User: How does this starting antibody Fv sit on its target, the ferrous iron transporter FeoA-like domain-containing protein from Gemmatimonadota?

Target: MRLPPFLKRLFGRTPRPAAGPSPCDSCPLAACAAGSRATVLCIVCPAHDAHRLRTLGLFEGVTVGVVDTRSGLVLDVRGSRLALGAAIAAGITVQPLRA

Starting design: VH: QVQLQQWGAGLLKPSETLSLTCAVYGVSISKGMSYWIRQPPGKGLEWIGEIDGGGSTNYNPSLKSRVTISVDTSKNQFSLKLSSVTAADTAVYYCARWDSTKRGGTYHLRMIWGQGTMVTVSS VL: DIQMTQSPSSLSASVGDRVTITCRASQSIRENLNWYQQKPGKAPKLLIYAASTLQSGVPSRFSGSGSGTDFTLTISSLQPEDFATYYCQQNYGSFETFGQGTKLEIK

Computed backbone of the complex, before any changes:
Amino acid sequence: MRLPPFLKRLFGRTPRPAAGPSPCDSCPLAACAAGSRATVLCIVCPAHDAHRLRTLGLFEGVTVGVVDTRSGLVLDVRGSRLALGAAIAAGITVQPLRA
Amino acid sequence: QVQLQQWGAGLLKPSETLSLTCAVYGVSISKGMSYWIRQPPGKGLEWIGEIDGGGSTNYNPSLKSRVTISVDTSKNQFSLKLSSVTAADTAVYYCARWDSTKRGGTYHLRMIWGQGTMVTVSS
Amino acid sequence: DIQMTQSPSSLSASVGDRVTITCRASQSIRENLNWYQQKPGKAPKLLIYAASTLQSGVPSRFSGSGSGTDFTLTISSLQPEDFATYYCQQNYGSFETFGQGTKLEIK
């Protein structure tokens, strides 16, 4: 958190939910905009699923691309497309790269 | 705080097997990826390999015929074995992990290293 | 196998200087490039991950840039504690690799 919530209100920022992505230190992978890139911070999911993601190159410390968010989450991982279901994607926290 | 403590024999004869252990504190080893990295004296860093909590490994191709990395989740430890050592295997060996633990509602990504173990293979 | 080539191998600089170290990958690694600092007798310390993201607690005089194959670490105003060896590392491929290192010495 760069600013406390109180200070965000004082500076006229709009803390209410808004459509579209906002820059943050960390956010759910599912909230990232298509075309953005993000670094994986944490994966919380059943061990079997976490293992499969890691064998595909998706684990803490790696940077991936967000390709498509319309009908599910599609990532660019090591130049390959990886589709994630909503339950798996909900357990992944990332840090978006700044443009 | 996540911390790593490592140990093992530091002096080996040629043809012996190097065996090192790294204990993980502050996080379950079943989460995330664990690494071994080495550095010969006066030289650069060399990635040896990685292991996840389920035991899946990737190894440096130049070492993979001699290297085994293992995890023991009951002890929260992971280990390195390097067989058939020669003088070229003399190095400081490090264990390492990414730290992704959430504190105060925010994730912080850090790289945590063990203290290093100097392994000398007599000539 | 992704090879990482650093330049220069060593350099001498004075406190207050701006320093630039480069790293080139043999193929695109996108932004999967980390920078480490290592002082004699110590484990490496992560400075930058994802090419340009500064690790928490690292001084802001350090910065990283680049994507694809060409990457730069910059120290905007060199301090006495910055004399060390610097390594780049790719974590894009299945097998990670480090650059050869750049030794930064006091002039």
């Amino acid at each position: 958190m760069r600013l406390p919530p109180f200070l965000k209100r004082l500076f006229g920022r709009t803390p209410r939910p808004a459509a579209g992505p906002s820059p943050c230190d960390s956010c759910p992978l599912a909230a990232c905009a298509a075309g953005s890139r993000a670094t994986v911070l944490c994966i919380v999911c059943p061990a079997h699923d976490a293992h499969r993601l890691r064998t595909l190159g998706l684990f803490e410390g790696v940077t991936v691309g967000v390709v498509d968010t319309r009908s599910g989450l599609v990532l660019d991982v090591r130049g390959s497309r990886l589709a994630l279901g909503a339950a798996i994607a909900a357990g992944i926290t990332v840090q978006p790269l700044r443009a | 705080q996540v911390q790593l403590q490592q140990w093992g024999a530091g002096l080996l004869k040629p043809s012996e097997t190097l065996s090192l252990t790294c204990a993980v504190y502050g996080v379950s080893i079943s989460k995330g990826m664990s690494y071994w990295i080495r550095q010969p004296p006066g030289k650069g860093l060399e990635w040896i390999g990685e292991i996840d909590g389920g035991g899946s490994t990737n190894y440096n191709p130049s070492l993979k015929s001699r290297v085994t990395i293992s995890v023991d989740t009951s002890k929260n430890q992971f280990s390195l074995k390097l067989s058939s050592v020669t003088a070229a295997d003399t190095a400081v060996y490090y264990c390492a992990r990414w730290d992704s633990t959430k504190r105060g509602g925010t994730y912080h990504l850090r790289m945590i290293w063990g203290q290093g173990t100097m392994v000398t293979v007599s000539s | 196998d992704i090879q990482m080539t650093q330049s220069p191998s060593s350099l001498s600089a004075s406190v207050g200087d701006r320093v630039t170290i480069t790293c080139r990958a043999s193929q695109s690694i996108r932004e999967n490039l980390n920078w480490y600092q290592q002082k004699p007798g110590k484990a490496p310390k992560l400075l930058i991950y994802a090419a340009s993201t500064l690790q928490s607690g690292v001084p802001s005089r350090f910065s990283g840039s680049g994507s694809g194959t060409d990457f730069t670490l910059t120290i905007s105003s060199l301090q006495p504690e910055d004399f060390a060896t610097y390594y780049c590392q790719q974590n894009y491929g299945s097998f990670e690799t480090f650059g050869q290192g750049t030794k930064l010495e006091i002039k």

Expert: The structures and outcomes here are all computed predictions, with no binding measurements behind them. Numbering is sequential along each chain, not by an antibody scheme.

VH M33 and D52 meet the target helix carrying H51 and R54. In CDR-H3, VH W98 rests against target E60 and G61, while VH S100, Y107 and L109 gather around target L41. VL R30 and E31 face target R37, VL N32 hydrogen-bonds to the target T63 backbone, and CDR-L3 engages target G61, R78 and G79.

User: What does R to D at position 30 of VL do?

Expert: It is predicted to bind worse. VL R30 forms a salt bridge with target D76, despite sitting near the like-charged target R37. Aspartate pairs with R37 instead, which apparently does not make up for losing D76.

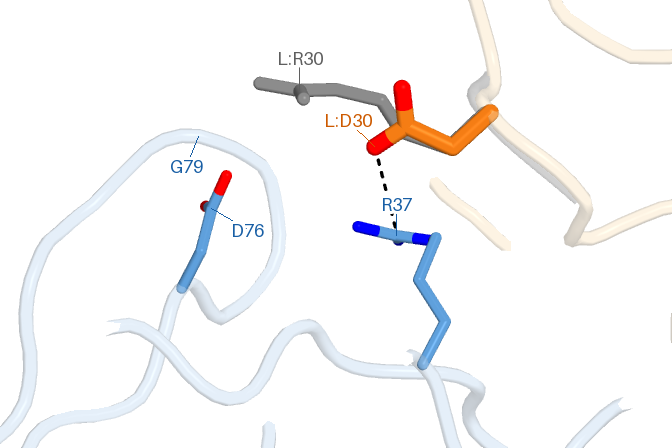
R to D at VL position 30 near target R37, D76 and G79, with the old side chain gray, the new one orange and target residues blue. Throughout, dashed lines are the polar contacts of just the one model drawn; the discussion ignores those that don't recur across predictions.

User: And A to M at position 50 of VL?

Expert: This variant ranks far lower. VL A50, in CDR-L2, only grazes target T39, T63 and L97. Methionine yields no reliable binding arrangement, perhaps because the gap is too narrow for it.

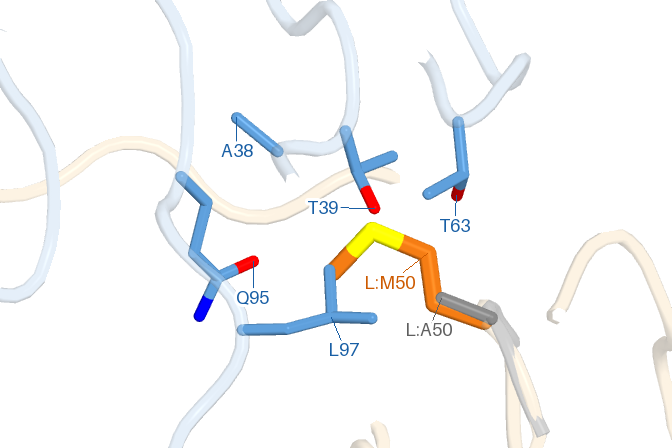
A to M at VL position 50, overlaid on the earlier pose near target T39, T63 and L97.

User: What about L to V at position 109 of VH?

Expert: The change is predicted to be neutral. VH L109 rests against target L41, whereas the shorter valine just brushes L41 and Q95. VL Y49 gains packing against target Q95, which may compensate. The starting design remains the baseline.

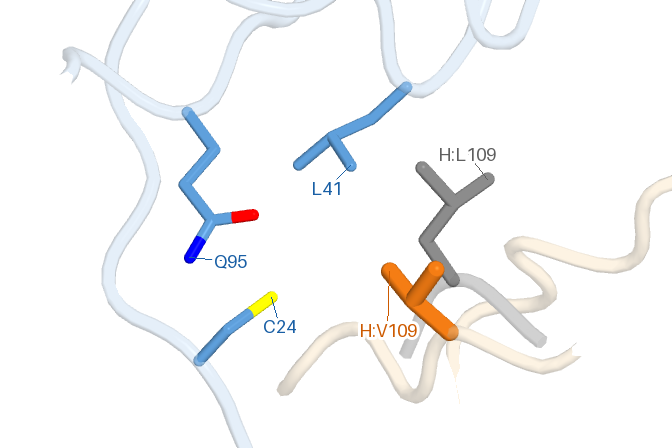
L to V at VH position 109 near target L41 and Q95, with the old binder overlaid on the new pose.

User: How does N to H at position 32 of VL fare?

Expert: It is predicted to bind far worse. VL N32, in CDR-L1, lies against target T63 and bonds to its backbone. With histidine the complex cannot be placed confidently, so the ring may not suit that close fit.

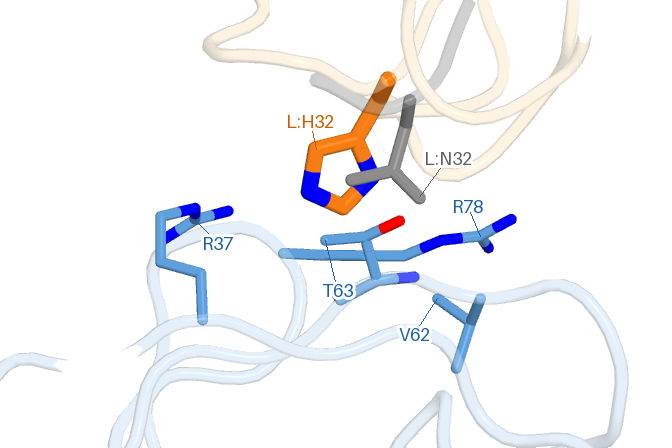
N to H at VL position 32 near target R37, V62, T63 and R78.

User: And N to E at position 32 of VL?

Expert: That also ranks far lower. Glutamate is longer and charged, and lacks the amide that can donate a hydrogen bond to the target T63 backbone. Its pose is too uncertain to show new contacts.

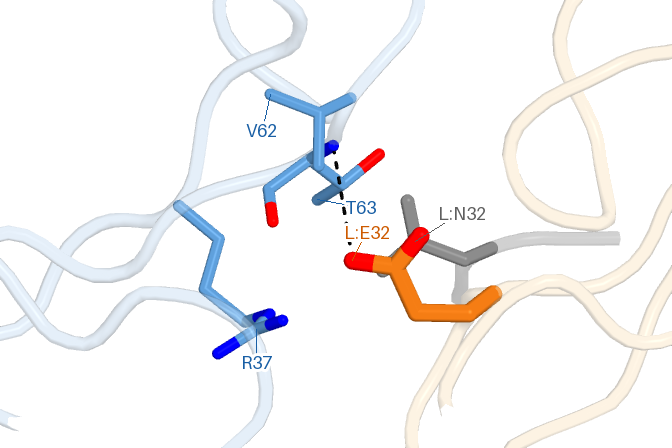
N to E at VL position 32 near target R37, V62 and T63.

User: What about N to W at position 32 of VL?

Expert: The change is predicted to be strongly deleterious, again without a dependable pose. The large indole probably cannot reproduce asparagine's fit against target T63.

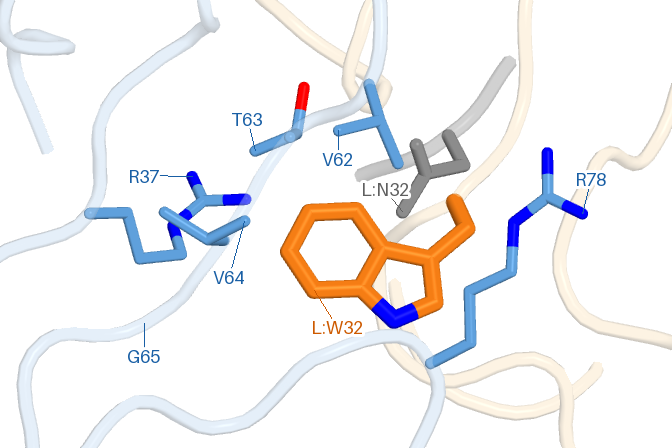
N to W at VL position 32 near target R37, T63, V64 and R78.

User: What happens with G to T at position 32 of VH?

Expert: This variant is predicted to bind better and becomes the baseline. VH G32 only skims target R54 and E60, while threonine sits against E60. The backbones of VH S30 and K31 also gain hydrogen bonds to target R54, suggesting that the branched side chain helps position CDR-H1.

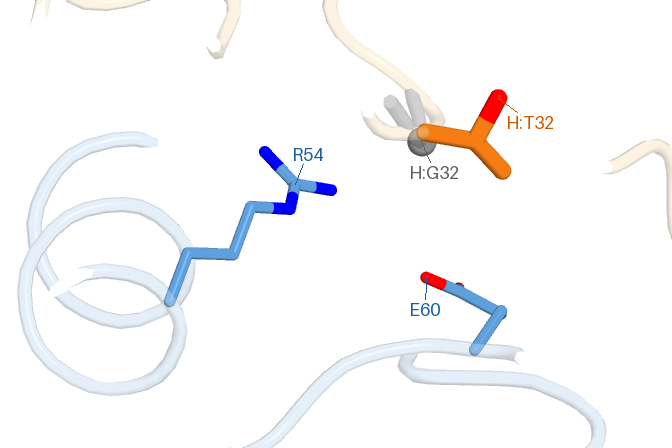
G to T at VH position 32 near target R54 and E60.

User: And Y to F at position 92 of VL?

Expert: It ranks about the same and is not kept. Phenylalanine preserves the packing and backbone hydrogen bond with target R78, but loses tyrosine's bond to the target G79 backbone. The hydroxyl therefore seems dispensable.

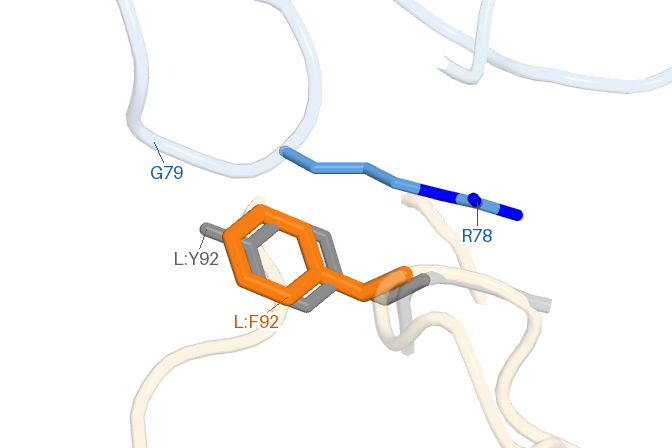
Y to F at VL position 92 near target R78 and G79.

User: What does E to D at position 31 of VL do?

Expert: It is predicted to be neutral, so glutamate stays. Either acid forms a salt bridge with target R37 and touches target L97. Aspartate adds contact with target T63, and VL A50 settles against L97, without evident benefit.

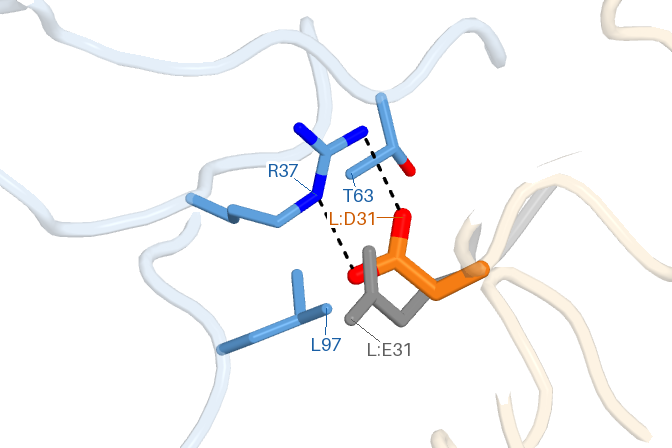
E to D at VL position 31 near target R37, T63 and L97.

User: How about D to Y at position 52 of VH?

Expert: The variant ranks worse than the baseline. VH D52, in CDR-H2, hydrogen-bonds to target H51. Tyrosine lies against target H51 and R54 without that bond, and the VH S30 backbone loses its link to R54. A small acid seems better suited to this basic patch.

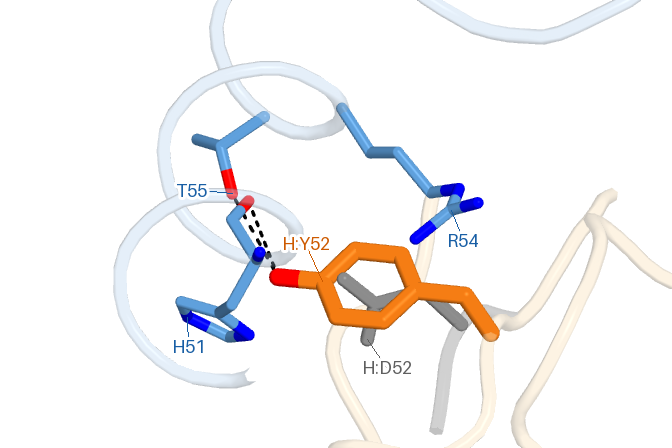
D to Y at VH position 52 near target H51, R54 and T55.

User: And A to Y at position 50 of VL?

Expert: It is predicted to bind far worse. Alanine's light contact with target T39, T63 and L97 gives way to an unreliable pose. As with methionine, crowding is the likely cause.

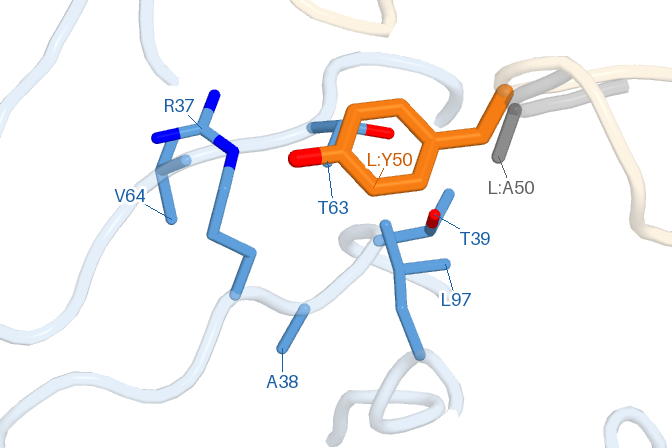
A to Y at VL position 50, overlaid on the earlier pose near target T39, T63 and L97.

User: What about G to Q at position 93 of VL?

Expert: The change is predicted to be beneficial and joins the baseline. Glycine's backbone hydrogen bond to target R78 disappears, and glutamine hardly reaches that residue. However, R78 gains a hydrogen bond with the VL N91 backbone and a salt bridge with VL E96. The benefit may thus be indirect, through how CDR-L3 receives the arginine.

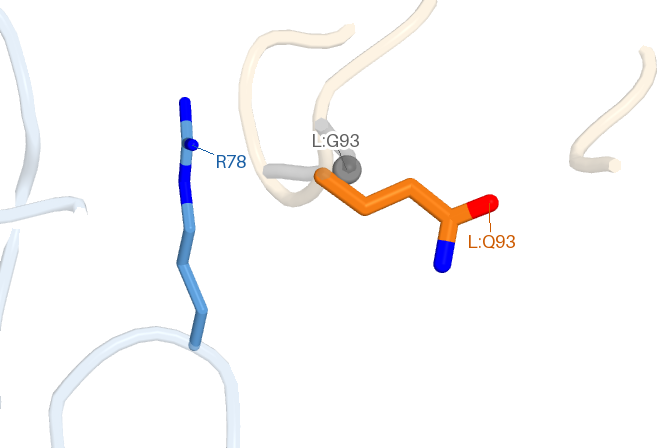
G to Q at VL position 93 near target R78.

User: How does A to G at position 50 of VL fare?

Expert: It ranks higher and is carried forward. Like alanine, glycine only grazes target T39, T63 and L97, and VL Y49 loses its hydrogen bond to target Q95. The gains lie farther away: VH K31 bonds to the target I43 backbone and forms a salt bridge with target E60, while VH D52 forms one with target R54. Removing the methyl group may let the whole Fv settle differently.

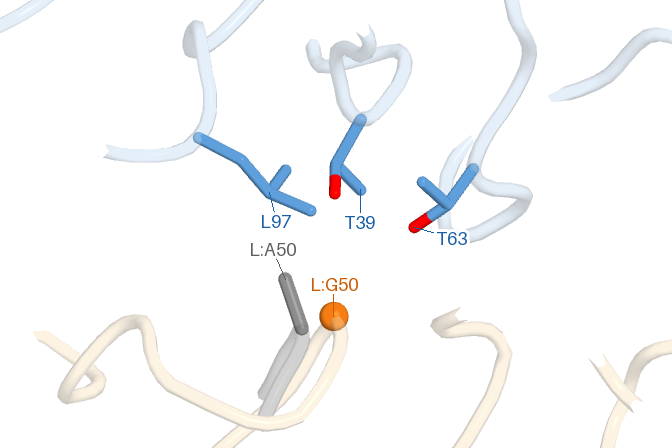
A to G at VL position 50 near target T39, T63 and L97.

User: And N to D at position 32 of VL?

Expert: This variant is predicted to bind far worse. Aspartate keeps the packing and backbone hydrogen bond with target T63, and even adds a bond to its side chain, so the contacts do not explain the drop. Since aspartate matches asparagine in size, bulk cannot account for every result here. The position may specifically need a small, neutral amide.

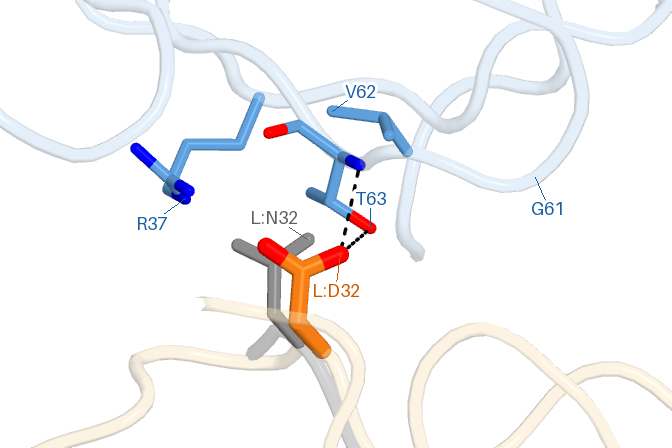
N to D at VL position 32 near target R37, G61, V62 and T63.

User: What does S to G at position 30 of VH do?

Expert: Its rank is essentially unchanged, and serine stays. Both residues hydrogen-bond to target R54 through their backbone, so the side chain appears to matter little.

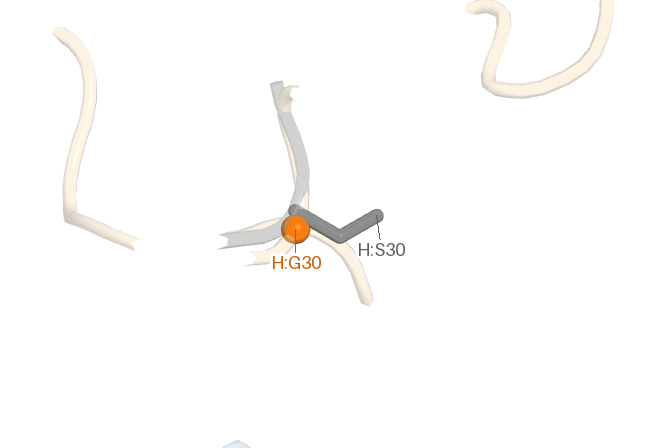
S to G at VH position 30, with no target residue near enough to draw.

User: What about Y to N at position 49 of VL?

Expert: It is predicted to be neutral and is not adopted. This framework tyrosine lies against target T39 and L41. Asparagine instead hydrogen-bonds to the target G61 backbone, apparently an even trade.

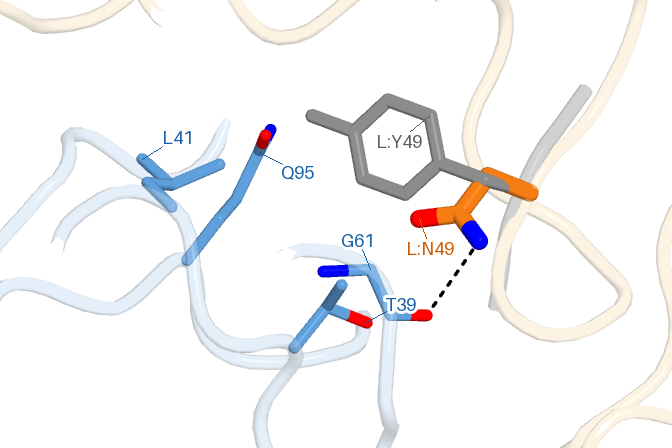
Y to N at VL position 49 near target T39, L41, G61 and Q95.

User: And S to H at position 52 of VL?

Expert: It ranks level with the baseline, which stays as it is. VL S52 has no consistent target contact, and histidine merely brushes target L97 and R98, probably too lightly to matter.

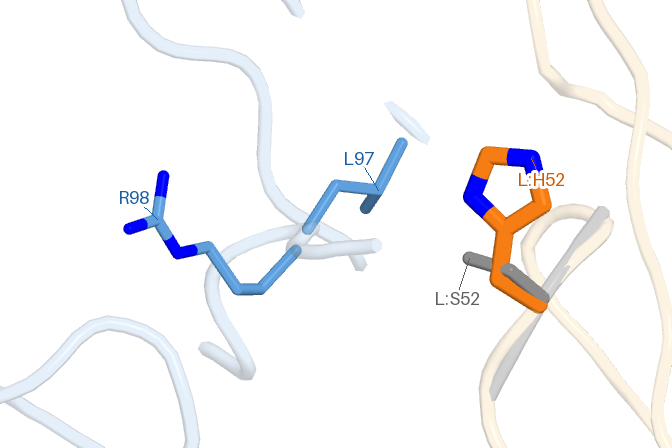
S to H at VL position 52 near target L97 and R98.

User: Which design ranks best overall?

Expert: The one combining G to T at position 32 of VH, G to Q at position 93 of VL, and A to G at position 50 of VL. It ranks far higher than the start, and its predicted interface is confident.

Final design: VH: QVQLQQWGAGLLKPSETLSLTCAVYGVSISKTMSYWIRQPPGKGLEWIGEIDGGGSTNYNPSLKSRVTISVDTSKNQFSLKLSSVTAADTAVYYCARWDSTKRGGTYHLRMIWGQGTMVTVSS VL: DIQMTQSPSSLSASVGDRVTITCRASQSIRENLNWYQQKPGKAPKLLIYGASTLQSGVPSRFSGSGSGTDFTLTISSLQPEDFATYYCQQNYQSFETFGQGTKLEIK

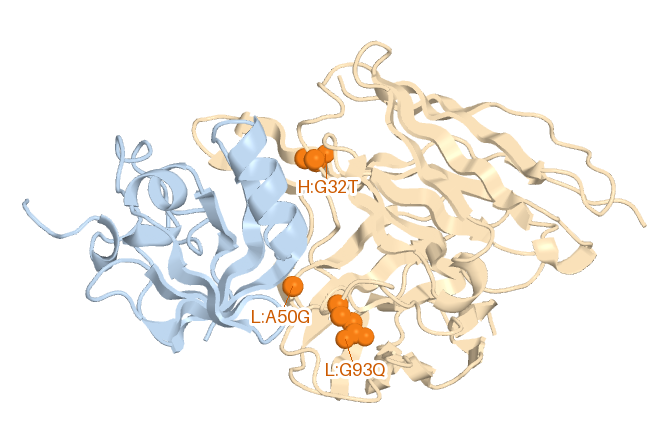
The whole final complex, with the target pale blue, the binder pale orange and side chains differing from the start as orange spheres.

User: What does this target want from a binder?

Expert: Around target H51, R54 and E60, the predictions favor a small acid at VH 52 and threonine over glycine at VH 32, with VH K31 pairing with E60. Near target R37 and D76, they favor keeping arginine at VL 30, and accept either acid at VL 31. Target T63 is best met by asparagine at VL 32 and glycine at VL 50. Target R78 suits an aromatic ring at VL 92 and glutamine at VL 93, which seems to help it reach VL E96.

VH M33, W98, S100 and Y107 also carry the modelled interface, at target R54, F59 to G61, L41 and C42, though no variant tests them. VH 30 and 109 and VL 49 and 52 tolerate the changes tried.

The predictions argue most strongly against large side chains at VL 50 and against rings or acids at VL 32. They also disfavor aspartate at VL 30 and tyrosine at VH 52.